The target is a septum formation family protein from Streptomyces pratens.

Target sequence: AKDGAKKVARQRSVFSLDIGDCYNPNGKAEGEAFAVEIVPCDEAHEGQVVGEFAIDEGKQYPGDDGVAAIADDRCPVEAQKYALDAWALPQGVELYYYTPTKESWATGDRAVSCTYTAEKGTFKGSLDTAKSLEPEQSTYLKGSNAVYEALWANQPEKDTVEDDLAGYKAQAKAVAAALDAHVKGLDGIEGTEVGKLHATLTKAAGNWKKAANAADADAFY

Starting minibinder sequence: MRSERQEKLARRTLRGALRFVILFYPELREEAREIARRLDRGELTFDEMKEYRQWLKREVQEIRARR

Backbone model:
Amino acid sequence: AKDGAKKVARQRSVFSLDIGDCYNPNGKAEGEAFAVEIVPCDEAHEGQVVGEFAIDEGKQYPGDDGVAAIADDRCPVEAQKYALDAWALPQGVELYYYTPTKESWATGDRAVSCTYTAEKGTFKGSLDTAKSLEPEQSTYLKGSNAVYEALWANQPEKDTVEDDLAGYKAQAKAVAAALDAHVKGLDGIEGTEVGKLHATLTKAAGNWKKAANAADADAFY
Amino acid sequence: MRSERQEKLARRTLRGALRFVILFYPELREEAREIARRLDRGELTFDEMKEYRQWLKREVQEIRARR
């Protein structure tokens, strides 16, 4: 799992962001325009673009809060494709995003840029950990990320199982499927540590399957 | 002042982190379950949710360092 999204940032009209760009905000919003300064990732920077997607919501602008909600939902998953290990992020780095404005939407802009940004100060180096990981580590993280994605995508609106048993059972079914897939992904990897993980995940998948089939909230727990 | 969307996001984010930790980090399992119960009962403020999320990250990093 990862740190929650902190704040919405609007897309700047004079600037185009690409995945991997390291940047410093222009420090201040200036009247009519906002900008960021792209810098080399091996130099100190305040943020990095870690994901990008297009909003496919028809022709009508969803509103400022609407685009922010879409980014809130999508950016955690998109960011994990680039920075595979959310638990290894520097302290104080939080998820951020740039979304279309009403004005840019009118020109055809549908892009959301997902970023990691330091709340304070800067960090150095790229968060693109997929390139530096051994295949075994990458397989492990992608599998655990898929379990996180199942949890995230299927989180019911209600806070308790009692208030939405069917929703929590559906989440449990999705999580169990992701755990089963993760177990299968590990089948070709040898080693004592992987064997222990395999056993742990197999047991967890069983438990989540039981939750998915619970007759009431007590059984689910 | 925080919006309803930001509060909902903070709860969703912490809940996901707690459930992930319960699955993968037995060293933290009991405490994560207790935090999750408090979260589900609406007992955590926005600031407490942020503090727990940061605490979980530190604890996981420490556990990884010992392994």

Binding was never measured; every structure and effect described here is a computed prediction.

## Mutant 1

The binder mutations are Arg12 to Lys and Arg15 to Thr. Arg12 forms a salt bridge with target Asp73 and touches Trp152 and Gln155, while Arg15 pairs with target Asp159. According to the prediction, this mutant binds far worse than the starting design, which remains the template for further mutations. Lys12 keeps arginine's partners, but Thr15 only rests against Gln155, and binder Arg19 loses its hydrogen bond to that residue. The shorter side chains may fit less well, though their effects cannot be separated.

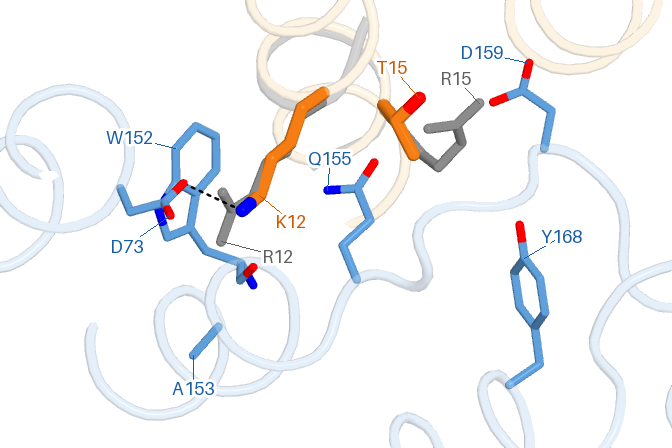
Arg12 to Lys and Arg15 to Thr near target Asp73, Trp152 and Asp159, with old side chains gray, new ones orange and target residues blue. These views use one predicted model apiece and draw its polar contacts as dashes; a bond that most other predictions lack is treated as absent in the text.

## Mutant 2

Arg5 is changed to Ile and Gln6 to Asp. In the binder's first helix, Arg5 lies against target Ala68 and Ala69, pairs with Asp72 and hydrogen-bonds to Tyr97; Gln6 has no stable partner. Predicted binding is much lower. Ile5 makes no lasting contact, and Asp6 sits near target Asp72, so attraction has probably given way to repulsion.

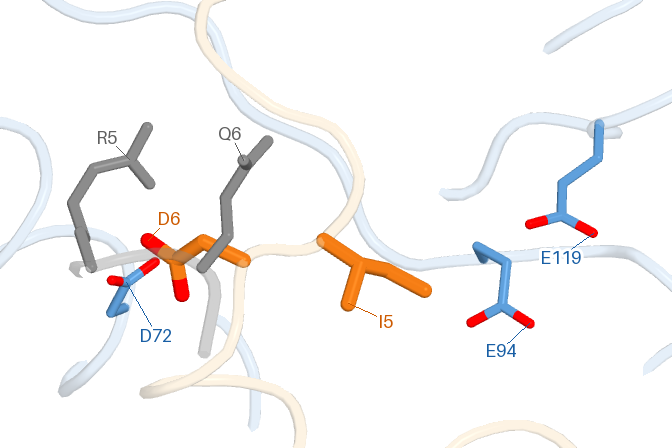
Arg5 to Ile and Gln6 to Asp near target Asp72, with the old binder overlaid on the new pose.

## Mutant 3

This mutant combines Arg11 to Lys with Arg19 to Gln. Arg11 pairs with target Asp159, while Arg19 lies on target Leu151 and hydrogen-bonds to Gln155 and Gln171. The pair is predicted to benefit binding and joins the template. Lys11 keeps the salt bridge, and Gln19 retains only the Leu151 contact. Binder Arg12 and Arg15 gain hydrogen bonds to target Gln155, perhaps because the smaller Gln19 leaves them room.

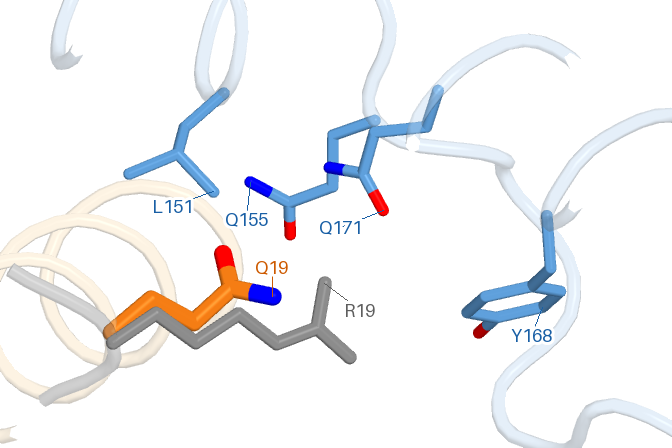
Arg19 to Gln beside target Leu151, Gln155 and Gln171.

## Mutant 4

Phe24, which sits against target Ser144, Val147, His182 and Leu201, is changed to Trp. Modelled binding deteriorates sharply. Trp24 touches target Leu197 and Leu201 but leaves the other three, and farther along the helix binder Lys11 loses its salt bridge. The double ring is probably too bulky for this pocket and displaces the helix.

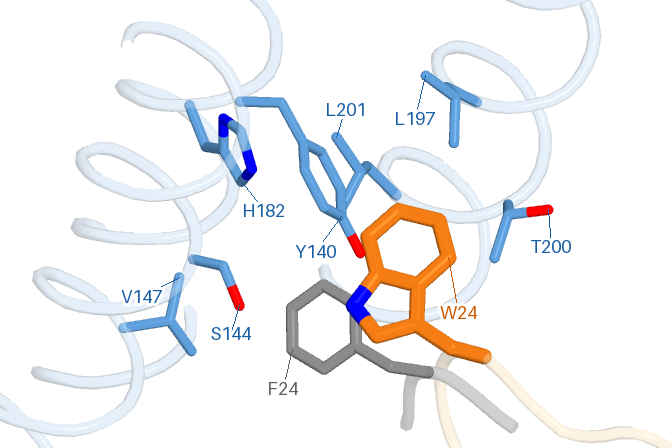
Phe24 to Trp among target Val147, His182, Leu197 and Leu201.

## Mutant 5

The mutations are Arg15 to Tyr, Leu23 to Ile and Arg64 to Trp. On the target, Arg15 engages Gln155 and Asp159, Leu23 touches Leu179 and Trp208, and Arg64, in the binder's third helix, pairs with Asp85. Predicted affinity is preserved, and the template is unchanged. Tyr15 lies on Gln155 and hydrogen-bonds to target Gln171, Ile23 keeps Trp208, and Trp64 finds no partner. Both lost salt bridges appear dispensable, unless the new residues compensate.

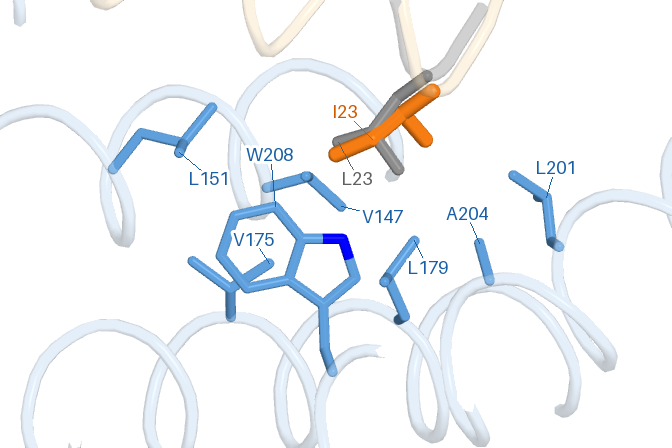
Leu23 to Ile near target Leu179 and Trp208.

## Mutant 6

Arg5 is changed to Lys, at the position that contacts target Ala68, Ala69, Asp72 and Tyr97. According to the prediction, this mutant binds worse than the template. Lys5 makes only a hydrogen bond to the backbone of target Asp65. Positive charge alone seems insufficient: arginine's flat guanidinium group can serve several partners at once.

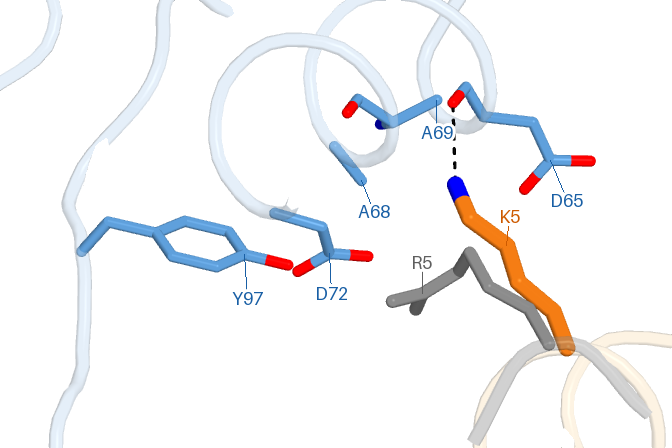
Arg5 to Lys near target Asp65, Asp72 and Tyr97.

## Mutant 7

Phe20 becomes Ser, Lys50 becomes Ala and Lys57 becomes Ser. On the target, Phe20 fits against Trp87, Ser144 and Tyr148, Lys50 pairs with Glu119, and Lys57 lies on Trp87 and hydrogen-bonds to the Pro90 backbone. Computed binding is far lower. Both serines merely graze the target, Ala50 has no partner, and binder Arg53 loses its salt bridge to target Glu94. Lost packing around Trp87 is a likely cause, though no single mutation can be blamed.

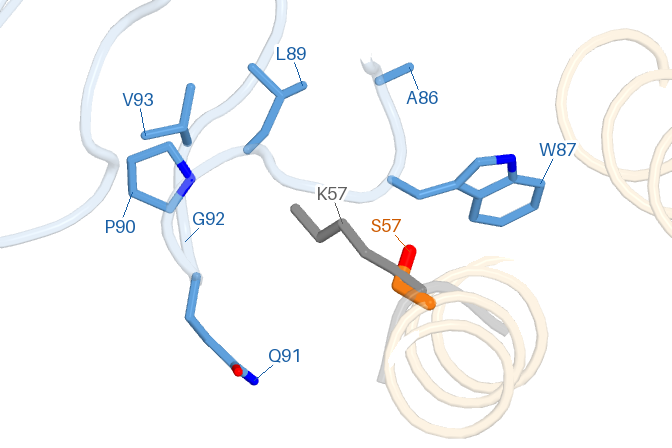
Lys57 to Ser beside target Trp87 and Pro90.

## Mutant 8

Here Phe20 becomes Ala and Asp40 becomes Ser. Phe20 contacts target Trp87, Ser144 and Tyr148, while Asp40, in the second helix, only brushes target Asp159. The combination is predicted to be detrimental. Ser40 gains a hydrogen bond to the Asp159 backbone, but Ala20 hardly reaches the target, and binder Ala17 and Leu56 lose contact with Trp87. Removing the ring probably costs more than the new bond returns.

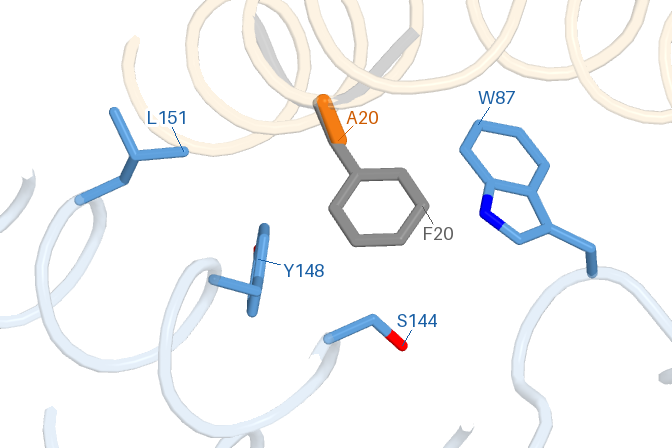
Phe20 to Ala near target Trp87, Ser144 and Tyr148.

## Mutant 9

Phe24, bordered by target Ser144, Val147, His182 and Leu201, is changed to Tyr. Modelled binding improves, and this mutant becomes the template. Tyr24 keeps all four contacts, adds target Leu197 and hydrogen-bonds to His182. The hydroxyl apparently satisfies a polar partner in a largely hydrophobic pocket, without tryptophan's width.

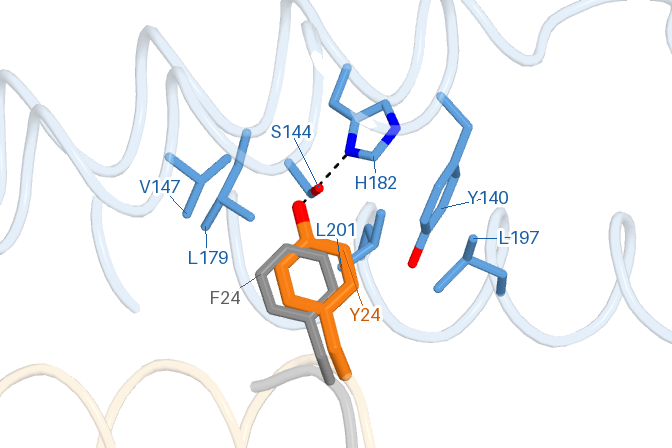
Phe24 to Tyr among target Val147, His182, Leu197 and Leu201.

## Mutant 10

Leu9, which rests on target Asp72 and Trp152, is changed to His. Predicted affinity holds level, so the template keeps leucine. His9 touches the same residues, suggesting that this partly polar surface accepts either medium-sized side chain.

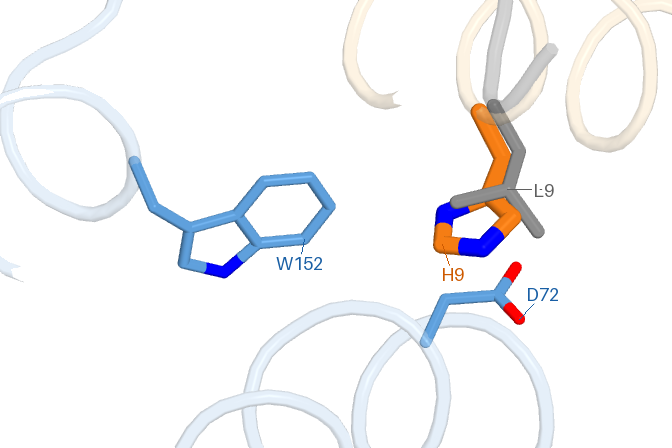
Leu9 to His beside target Asp72 and Trp152.

## Mutant 11

Phe20 is changed to Arg, at the site formed by target Trp87, Ser144 and Tyr148. According to the prediction, the mutant binds far worse than the template. Arg20 still touches both aromatic residues and hydrogen-bonds to target Gln80 and Asn145, but binder Lys11 loses its salt bridge. Those hydrogen bonds probably cannot repay the cost of placing a charge where a nonpolar ring fitted.

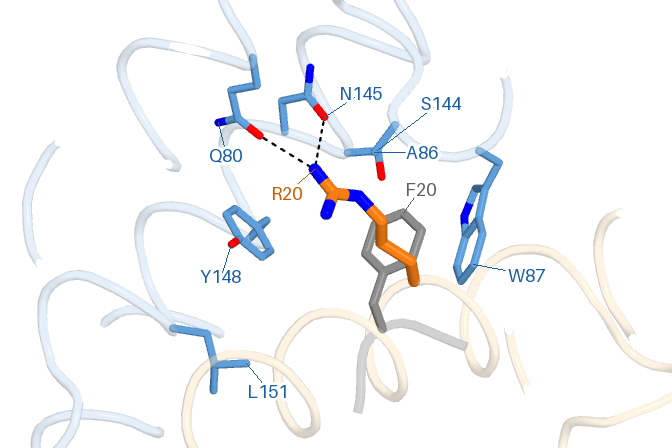
Phe20 to Arg near target Gln80, Trp87, Asn145 and Tyr148.

## Mutant 12

The mutations are Glu7 to Leu and Lys57 to Pro. Glu7 has no regular partner, while Lys57 touches target Trp87 and hydrogen-bonds to the Pro90 backbone. Computed binding is steady, and neither mutation is retained. Leu7 is likewise unengaged, and Pro57 keeps only the Trp87 contact. Although proline often disturbs helices, it seems tolerated here, and the hydrogen bond appears to matter little.

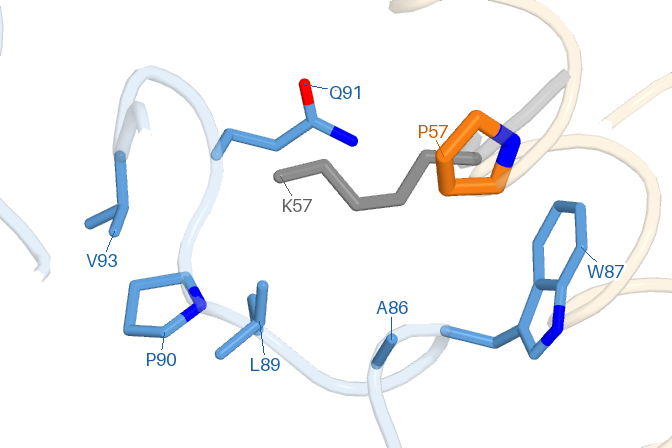
Lys57 to Pro beside target Trp87 and Pro90.

## Mutant 13

Lys11 becomes Tyr, Leu23 becomes Val and Tyr24 becomes Leu. Lys11 pairs with target Asp159, Leu23 now only skims the surface around target Trp208, and Tyr24 fills the His182 pocket. Together the mutations are predicted to be strongly detrimental. Val23 touches target Leu179 and Trp208, but Tyr11 cannot form the salt bridge and Leu24 retains only target Leu201. An underfilled pocket and the lost charge pair may both contribute.

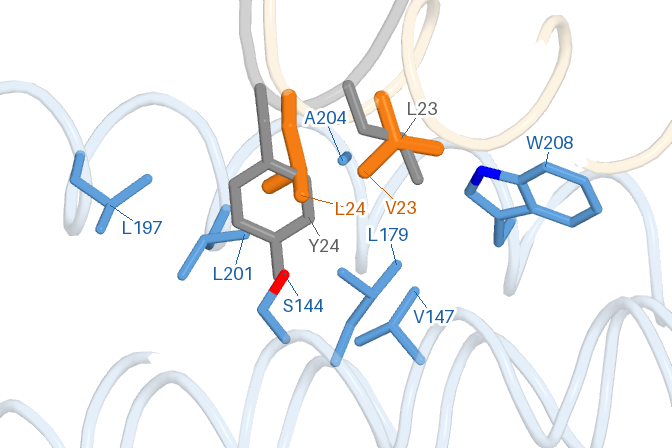
Tyr24 to Leu and Leu23 to Val near target Leu179, Leu201 and Trp208.

## Mutant 14

This mutant carries Arg15 to Lys, Leu23 to Ile and Gln54 to Arg. Arg15 engages target Gln155 and Asp159, Leu23 lies loosely near target Trp208, and Gln54 grazes target Glu94 and Glu119. Modelled binding improves, and all three enter the template. Lys15 keeps only its packing against Gln155, Ile23 settles on Trp208, and Arg54 forms a salt bridge with Glu119. The new charge pair on this acidic patch is a plausible contributor, but no mutant isolates it.

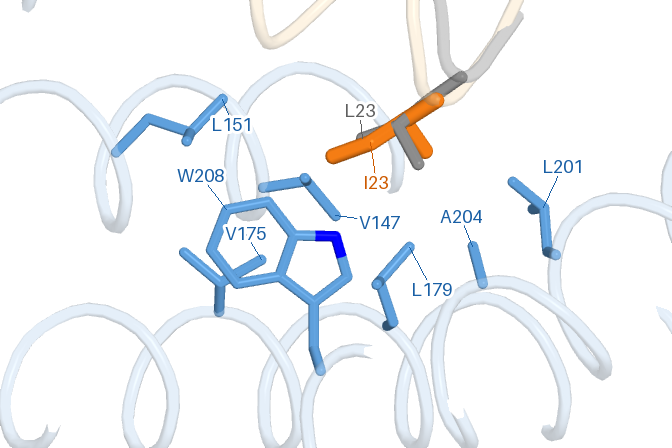
Leu23 to Ile near target Leu151, Leu179 and Trp208.

## Mutant 15

Gln6, which has no stable target contact, is changed to Tyr. Predicted affinity is essentially unchanged, and the template stands. Tyr6 also finds no partner, which probably explains the lack of effect.

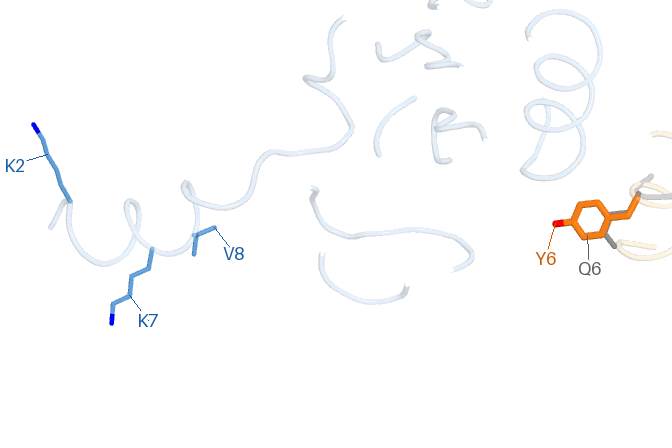
Gln6 to Tyr, shown with target Lys2, Lys7 and Val8.

## The final design

Mutant 14 is the best design overall and is predicted to bind far better than the starting one, with a confidently modelled interface. It carries Arg11 to Lys, Arg15 to Lys, Arg19 to Gln, Leu23 to Ile, Phe24 to Tyr and Gln54 to Arg.

Final sequence: MRSERQEKLAKRTLKGALQFVIIYYPELREEAREIARRLDRGELTFDEMKEYRRWLKREVQEIRARR

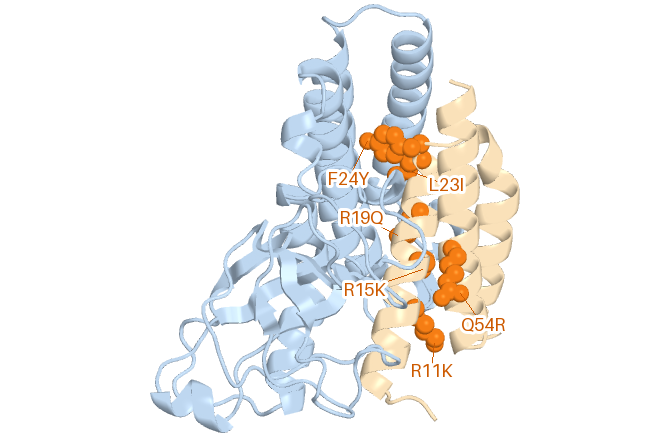
The final complex, with the target pale blue, the binder pale orange and side chains that differ from the start as orange spheres.

The predictions favor two aromatic anchors on the binder's first helix: Phe20 against target Trp87 and Tyr148, and Tyr24 in the pocket beside target His182. Binder Ala17, Val21, Leu56 and Val60 complete the packing around Trp87, while Gln19 and Ile23 cover target Leu151 and Trp208.

Around this core, the models favor positive side chains facing the target's acids. Position 5 prefers arginine for Asp72, while binder Arg12 meets Asp73, Lys11 meets Asp159, Arg53 meets Glu94, and Lys50 and Arg54 meet Glu119. Binder positions 7, 9, 15, 57 and 64 appear more forgiving.

The predictions argue against small or charged residues at position 20, tryptophan or leucine at 24, replacing Arg5 even with lysine, and probably any negative charge near target Asp72.